# Binding a helix and a strand of a bacterial HIT domain-containing protein

The surface covered in this study belongs to a bacterial HIT domain-containing protein. It comprises one face of a helix, a short strand and the loops flanking that strand. An 84-residue minibinder meets it with four strands and their adjoining loops. All structures and binding effects described here are computational predictions, not measurements.

Target sequence: MDCIFCEIAAGNIPAKKVFEDDDVIAFLDVNPASFGHTLVVPKQHVRNFMEADAATIGKVFGVASALGRVLQAKLGASGMNLLSNAGESAGQTVDHFHIHLIPRYDDRTQEALTLEFGPMDLDLDQVLAKIQH

Starting binder sequence: GVQKALDLFAAKLGELTEENGHDRILAIAKKENSNFEVEQFDEEYSTLFVVELRNEKTGEYSIVAVYVWDHKTKKMSQMLEFHN

Predicted starting complex, target first:
Amino acid sequence: MDCIFCEIAAGNIPAKKVFEDDDVIAFLDVNPASFGHTLVVPKQHVRNFMEADAATIGKVFGVASALGRVLQAKLGASGMNLLSNAGESAGQTVDHFHIHLIPRYDDRTQEALTLEFGPMDLDLDQVLAKIQH
Amino acid sequence: GVQKALDLFAAKLGELTEENGHDRILAIAKKENSNFEVEQFDEEYSTLFVVELRNEKTGEYSIVAVYVWDHKTKKMSQMLEFHN
Repeated sequence: MDCIFCEIAAGNIPAKKVFEDDDVIAFLDVNPASFGHTLVVPKQHVRNFMEADAATIGKVFGVASALGRVLQAKLGASGMNLLSNAGESAGQTVDHFHIHLIPRYDDRTQEALTLEFGPMDLDLDQVLAKIQH
Repeated sequence: GVQKALDLFAAKLGELTEENGHDRILAIAKKENSNFEVEQFDEEYSTLFVVELRNEKTGEYSIVAVYVWDHKTKKMSQMLEFHN
């Protein structure tokens, strides 16, 4: 089946575009977590950030970095979250690599995102040993 | 067109400053396409110049380039490059 982000990149599905060049398109999320929530997407179809080559990662992150700064300046955001979900367990629902830029505000009415991290009691030496092999 | 304006900005990057950046970028851009606009944001450690292009059909703007003047180093650099 067709990938919705590929269709947006091809111009077949309309989007509220923020930036576009030959390789990357950025547009507003239609289910925003905050005022100005933006997606930064390579036009090349790759499944997630771990499957993209270094050139694609560099282009997408470069655009995301610059747009994050512009969004803060234009929208008066006091912070920015950058995230990219890979796999169902991480919440990926569109199987096309994309970066979320989620502006954050001192005025909490401008956002609906909550990040909660529970601590885990882990033996980091054992974790490290598994990675090093 | 847009790419020609971007190439001219890159070629003249060393001549741009905080004081002339808005007017110089806009003048170069407008010669190539009248739908260019430039917005300046003054920040504590830097000044940001955002170059936008208006789509005549929709009236909507898209960002095509971003330049940053660093107040400490006194240098302009390009953060975002439009490739088309």

The target helix presents A66, R69, V70, A73 and K74, while the target strand and its loops run from K16 to D22. Each mutant is made from, and compared with, the best design so far, called the parent sequence. All mutations are in the binder.

## E60D

Problem: Characterise the effect of E60D on binding to the target.

Solution: Neutral: predicted binding is essentially unaltered. E60, on the binder's third strand, only grazes target K16, and the shorter aspartate makes no lasting contact. There seems to be little to lose here, and the parent sequence stands.

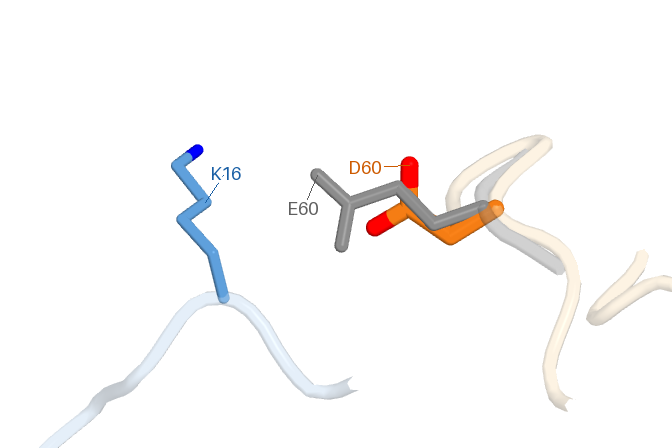
E60D near target K16, with the old side chain in gray, the new one in orange and the target in blue. Dashes in these pictures mark polar contacts in a single prediction; the description keeps to bonds found in a majority of the models.

## M79I

Problem: Does M79I make the binder–target association less stable?

Solution: No, the modelled association becomes more stable, and M79I is carried forward. On the fourth strand, methionine lies against target A66 and R69, whereas isoleucine keeps only A66. The contacts do not explain the gain, though a stiffer, β-branched residue may suit the strand.

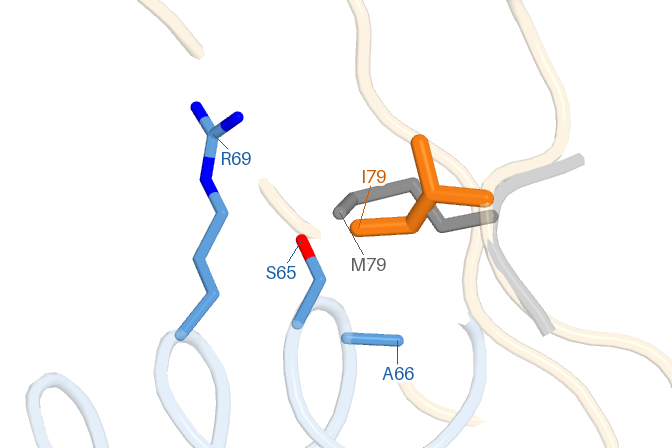
M79I beside target S65, A66 and R69.

## F41L

Problem: Predict the outcome of F41L on complex formation with the target.

Solution: Complex formation is predicted to be favoured, so F41L joins the parent sequence. Both side chains reach from the first strand to target A73 and K74. Elsewhere, binder I79 gains contact with target R69, while binder S46 loses its hydrogen bond to it. Leucine may fit against the helix more easily than the bulky ring.

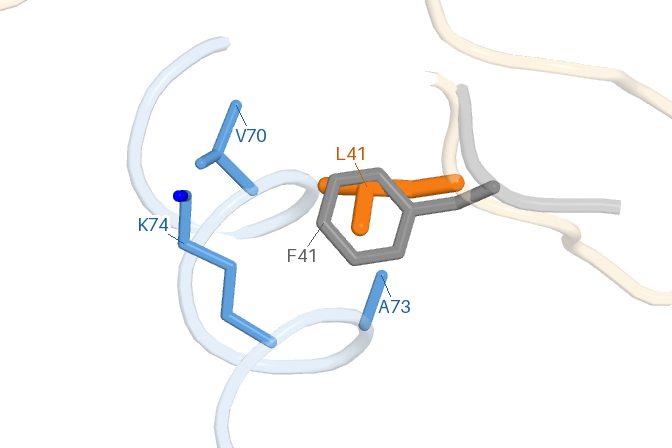
F41L with target V70, A73 and K74.

## H83Y+N84Y

Problem: Does the H83Y+N84Y mutant retain less affinity than the parent sequence?

Solution: Yes, it is predicted to retain far less, and is set aside. In the binder's tail, H83 makes backbone hydrogen bonds with target D21 and D22, which Y83 merely brushes. Position 84 skims target D22 before and after. Adjacent bulky rings may displace the tail, but neither mutation is tested alone.

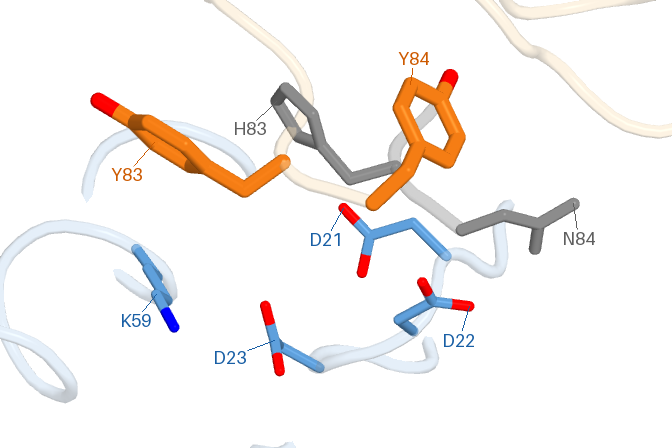
H83Y+N84Y near target D21, D22, D23 and K59.

## F82W

Problem: Characterise the effect of F82W on binding.

Solution: Neutral: computed binding is about the same, so F82 stays. This tail phenylalanine rests against target E20 and D21. Tryptophan contacts target F19 and D21 and hydrogen-bonds to the E20 backbone, but binder L48 loses contact with target V70. The gain and loss may cancel.

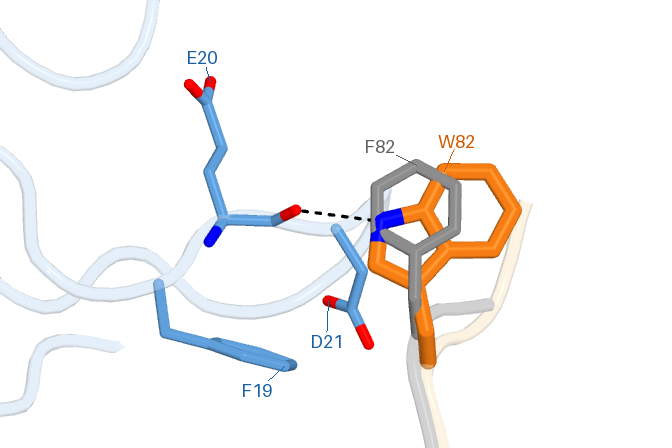
F82W beside target F19, E20 and D21.

## E43K

Problem: Does E43K make the association less stable?

Solution: Yes, it is predicted to become much less stable, and E43 is kept. This loop glutamate forms a salt bridge with target R69, whereas lysine only grazes target Q72 and A73. Binder I79 also loses its R69 contact, although S46 regains its hydrogen bond there. Replacing attraction to the arginine with a like charge probably accounts for the loss.

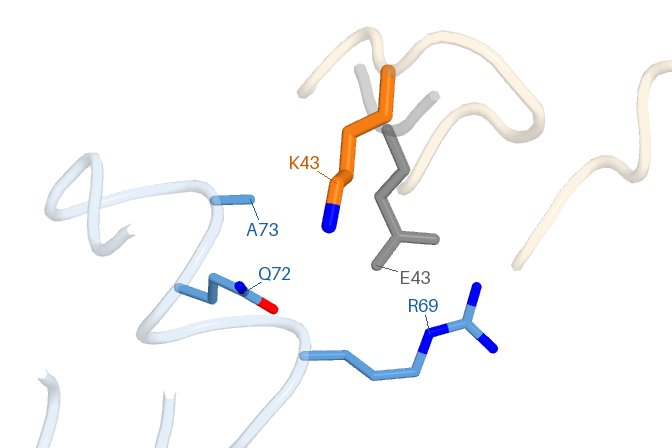
E43K with target R69, Q72 and A73.

## S62T

Problem: Predict the outcome of S62T on complex formation.

Solution: Complex formation is predicted to be favoured, and S62T is adopted. Serine on the third strand scarcely reaches target V18, while threonine sits against both K17 and V18. Binder N84 also gains a hydrogen bond to the target D22 backbone. The added methyl group plausibly fills space beside the target strand, and threonine's preference for strands may help.

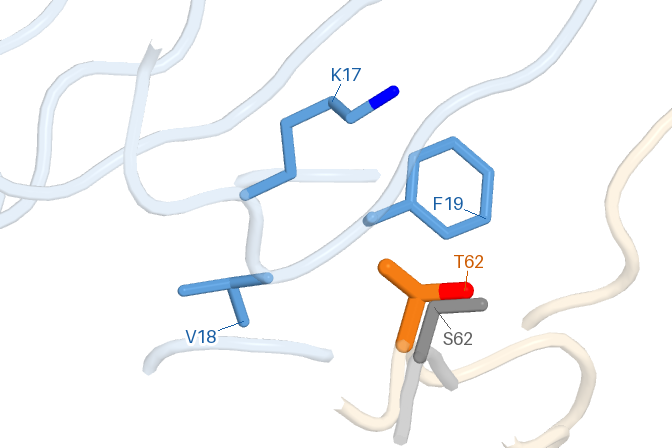
S62T next to target K17, V18 and F19.

## L41M+L48I

Problem: Does L41M+L48I retain less affinity than the parent sequence?

Solution: Yes, its predicted affinity is lower, so both leucines stay. Methionine preserves the contacts of position 41 with target A73 and K74. On the second strand, however, L48 nestles against target R69 and V70, while isoleucine only skims R69 and A73. Target R69 also loses its salt bridge with binder E43, which now meets target A73, and its contact with binder I79. Altered packing around the arginine may be responsible, though neither mutation is isolated.

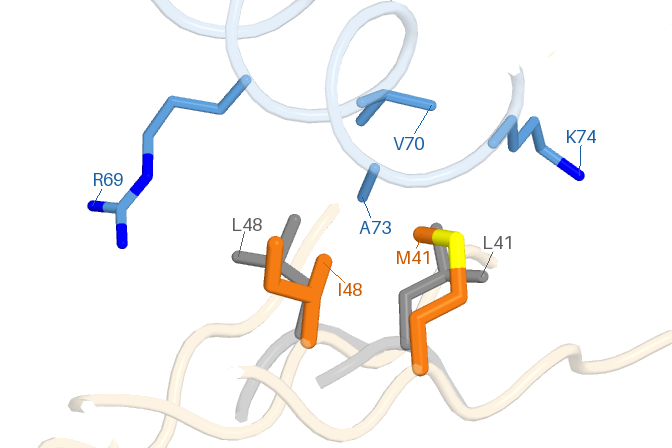
L41M+L48I with target R69, V70, A73 and K74.

## F82K

Problem: Characterise the effect of F82K on binding.

Solution: Favourable: predicted binding improves, and F82K is carried forward. In the current parent sequence F82 contacts target F19 and D21. Lysine keeps both and adds a hydrogen bond to the target E20 backbone, while binder N84 loses its bond to target D22. Tryptophan makes an E20 bond too, without benefit, so a positive charge beside this acidic stretch is the likelier explanation.

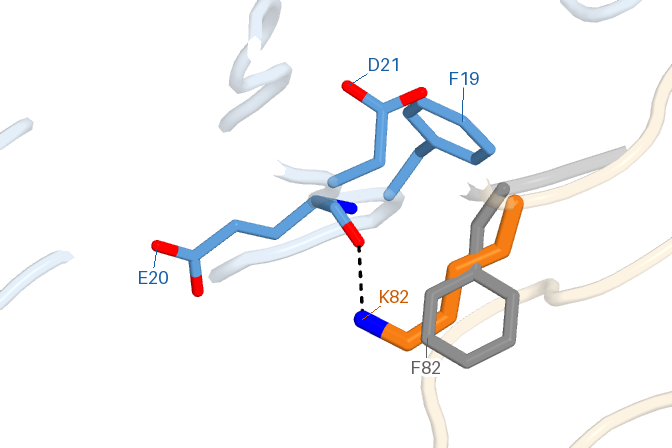
F82K beside target F19, E20 and D21.

## V68A

Problem: Does V68A make the association less stable?

Solution: No, modelled stability is about the same, and V68 stays. Valine on the third strand leans on target R69, which alanine hardly reaches. This contact appears to contribute little.

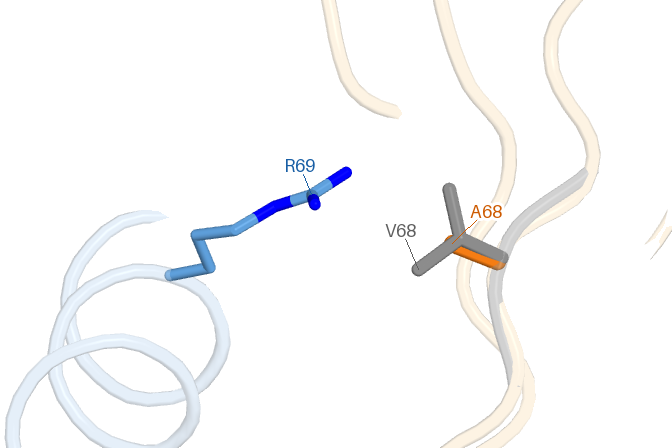
V68A near target R69.

## E39L+E52D

Problem: Predict the outcome of E39L+E52D on complex formation.

Solution: Complex formation is predicted to be strongly disfavoured, and the mutant is dropped. E39 and E52, on the first and second strands, each form a salt bridge with target K74. Both bridges give way to glancing contacts, presumably because leucine has no charge and aspartate has less reach. Binder H83 gains contact with target D21. How the two mutations share the penalty is unresolved.

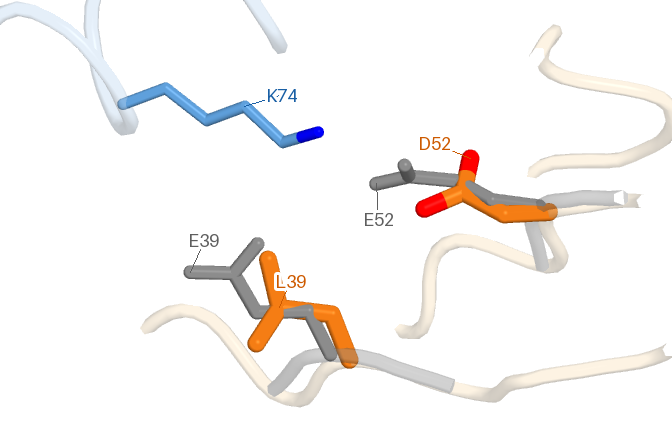
E39L+E52D around target K74.

## V68Q

Problem: Does V68Q retain less affinity than the parent sequence?

Solution: No, it is expected to retain about the same, and is not adopted. Glutamine exchanges valine's packing against target R69 for a hydrogen bond, and binder L41 gains contact with target V70. Together with V68A, this suggests a tolerant position.

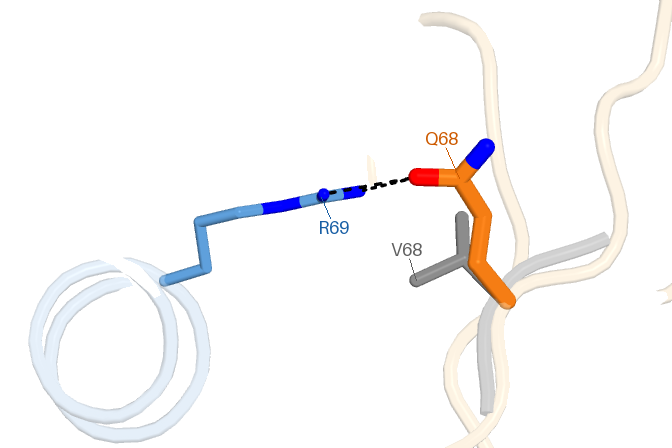
V68Q near target R69.

## F9I+E81R

Problem: Characterise the effect of F9I+E81R on binding.

Solution: Favourable: computed binding improves, and both mutations are kept. Position 9, in the binder's first helix, has no persistent target contact either way. Position 81, on the fourth strand, only brushes target F19 and D21 before and after. The contacts leave the gain unexplained. Arginine may complement the nearby target acids, or isoleucine may benefit the binder's fold, but neither can be credited alone.

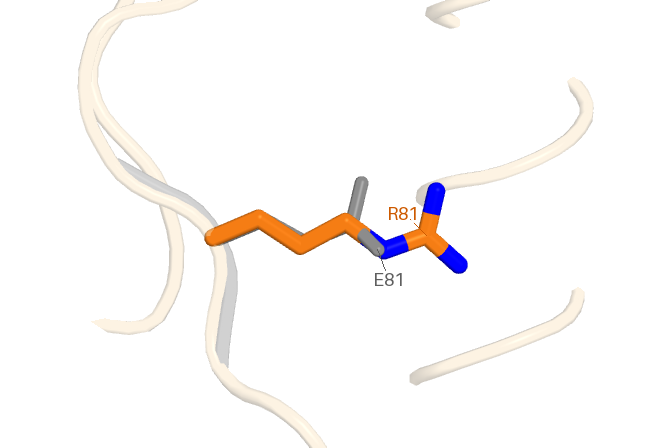
E81R, with no target residue close enough to be drawn.

## V68A+H83R

Problem: Does V68A+H83R make the association less stable?

Solution: No, predicted stability is about the same, and the parent sequence stands. Alanine again loosens contact with target R69. Arginine preserves histidine's packing against target D21 and its backbone hydrogen bonds with D21 and D22, which probably keeps the tail seated. Elsewhere, binder L80 gains contact with target L67, and binder S46 loses its hydrogen bond to target R69.

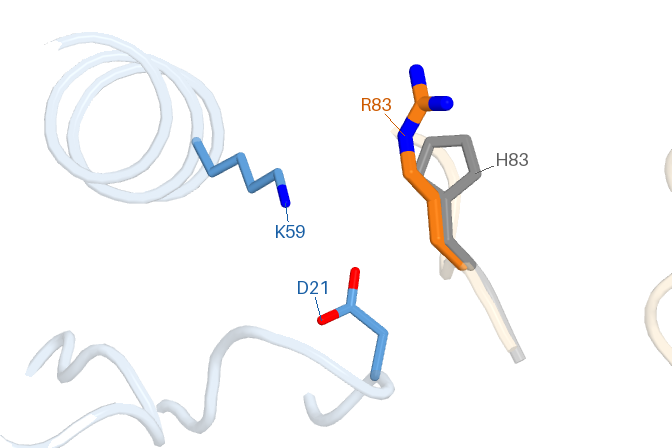
H83R with target D21 and K59.

## H83K

Problem: Predict the outcome of H83K on complex formation.

Solution: It is predicted to leave complex formation unaffected, so H83 stays. Lysine likewise keeps the packing against target D21 and the backbone bonds with D21 and D22. Backbone placement seems to matter more here than the choice among histidine, arginine and lysine.

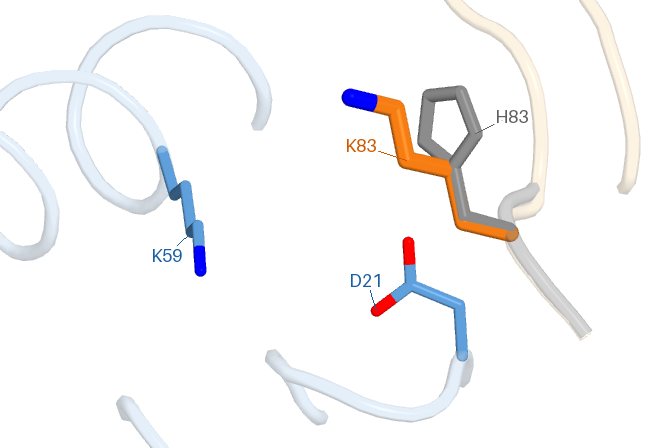
H83K with target D21 and K59.

## E39D

Problem: Does E39D retain less affinity than the parent sequence?

Solution: No, its modelled affinity is about the same, and E39 stays. Although shorter, aspartate still forms the salt bridge with target K74. Either acid appears to serve at position 39, at least with binder E52 present.

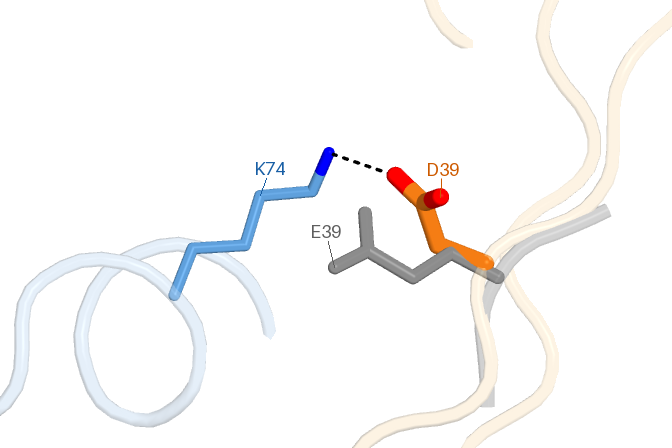
E39D beside target K74.

## S46E

Problem: Characterise the effect of S46E on binding.

Solution: Neutral: predicted binding is essentially unaltered, so S46 stays. On the second strand, serine's hydrogen bond to target R69 becomes a salt bridge. However, binder E43 gives up its own bridge and meets target A73, while binder L48 loses contact with target R69 and V70. The arginine seems to exchange partners with no net gain.

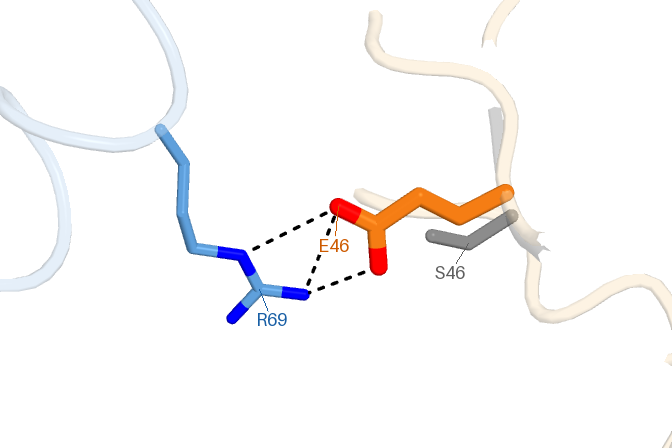
S46E beside target R69.

## What this target wants from a binder

The best design carries F9I+F41L+S62T+M79I+E81R+F82K. It is predicted to bind far better than the starting sequence, and its interface is modelled with confidence.

Final binder sequence: GVQKALDLIAAKLGELTEENGHDRILAIAKKENSNFEVEQLDEEYSTLFVVELRNEKTGEYTIVAVYVWDHKTKKMSQILRKHN

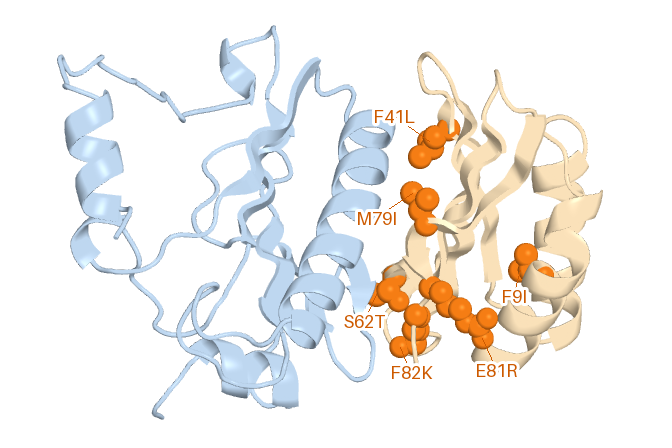
The whole final complex, with the target in pale blue, the binder in pale orange and the side chains that differ from the start as orange spheres.

Along the target helix, the predictions favour acids facing the basic residues: glutamate or aspartate at binder position 39 and glutamate at 52 for target K74, and glutamate at 43 for target R69. Beside these, they favour aliphatic packing, with leucine at 41 and 48 and isoleucine at 79. Binder V50, I63 and V66 also cover target V70, and binder L80 meets target F19, V63 and A66, although no mutant tests these positions.

Along the target strand and loops, the favoured arrangement pairs the backbone of binder I63 with target V18, and that of binder position 83 with target D22. The predictions prefer threonine at 62 and lysine at 82, the latter beside the target's acidic stretch. They accept histidine, lysine or arginine at 83, and support I9 and R81 only as a pair. Binder positions 60 and 68 tolerate the mutations tried, although E60 forms a salt bridge with target K16 in the final model.

The predictions argue against a positive charge at binder position 43, paired tyrosines at 83 and 84, the L41M+L48I combination, and changes that leave target R69 or K74 without an acidic partner.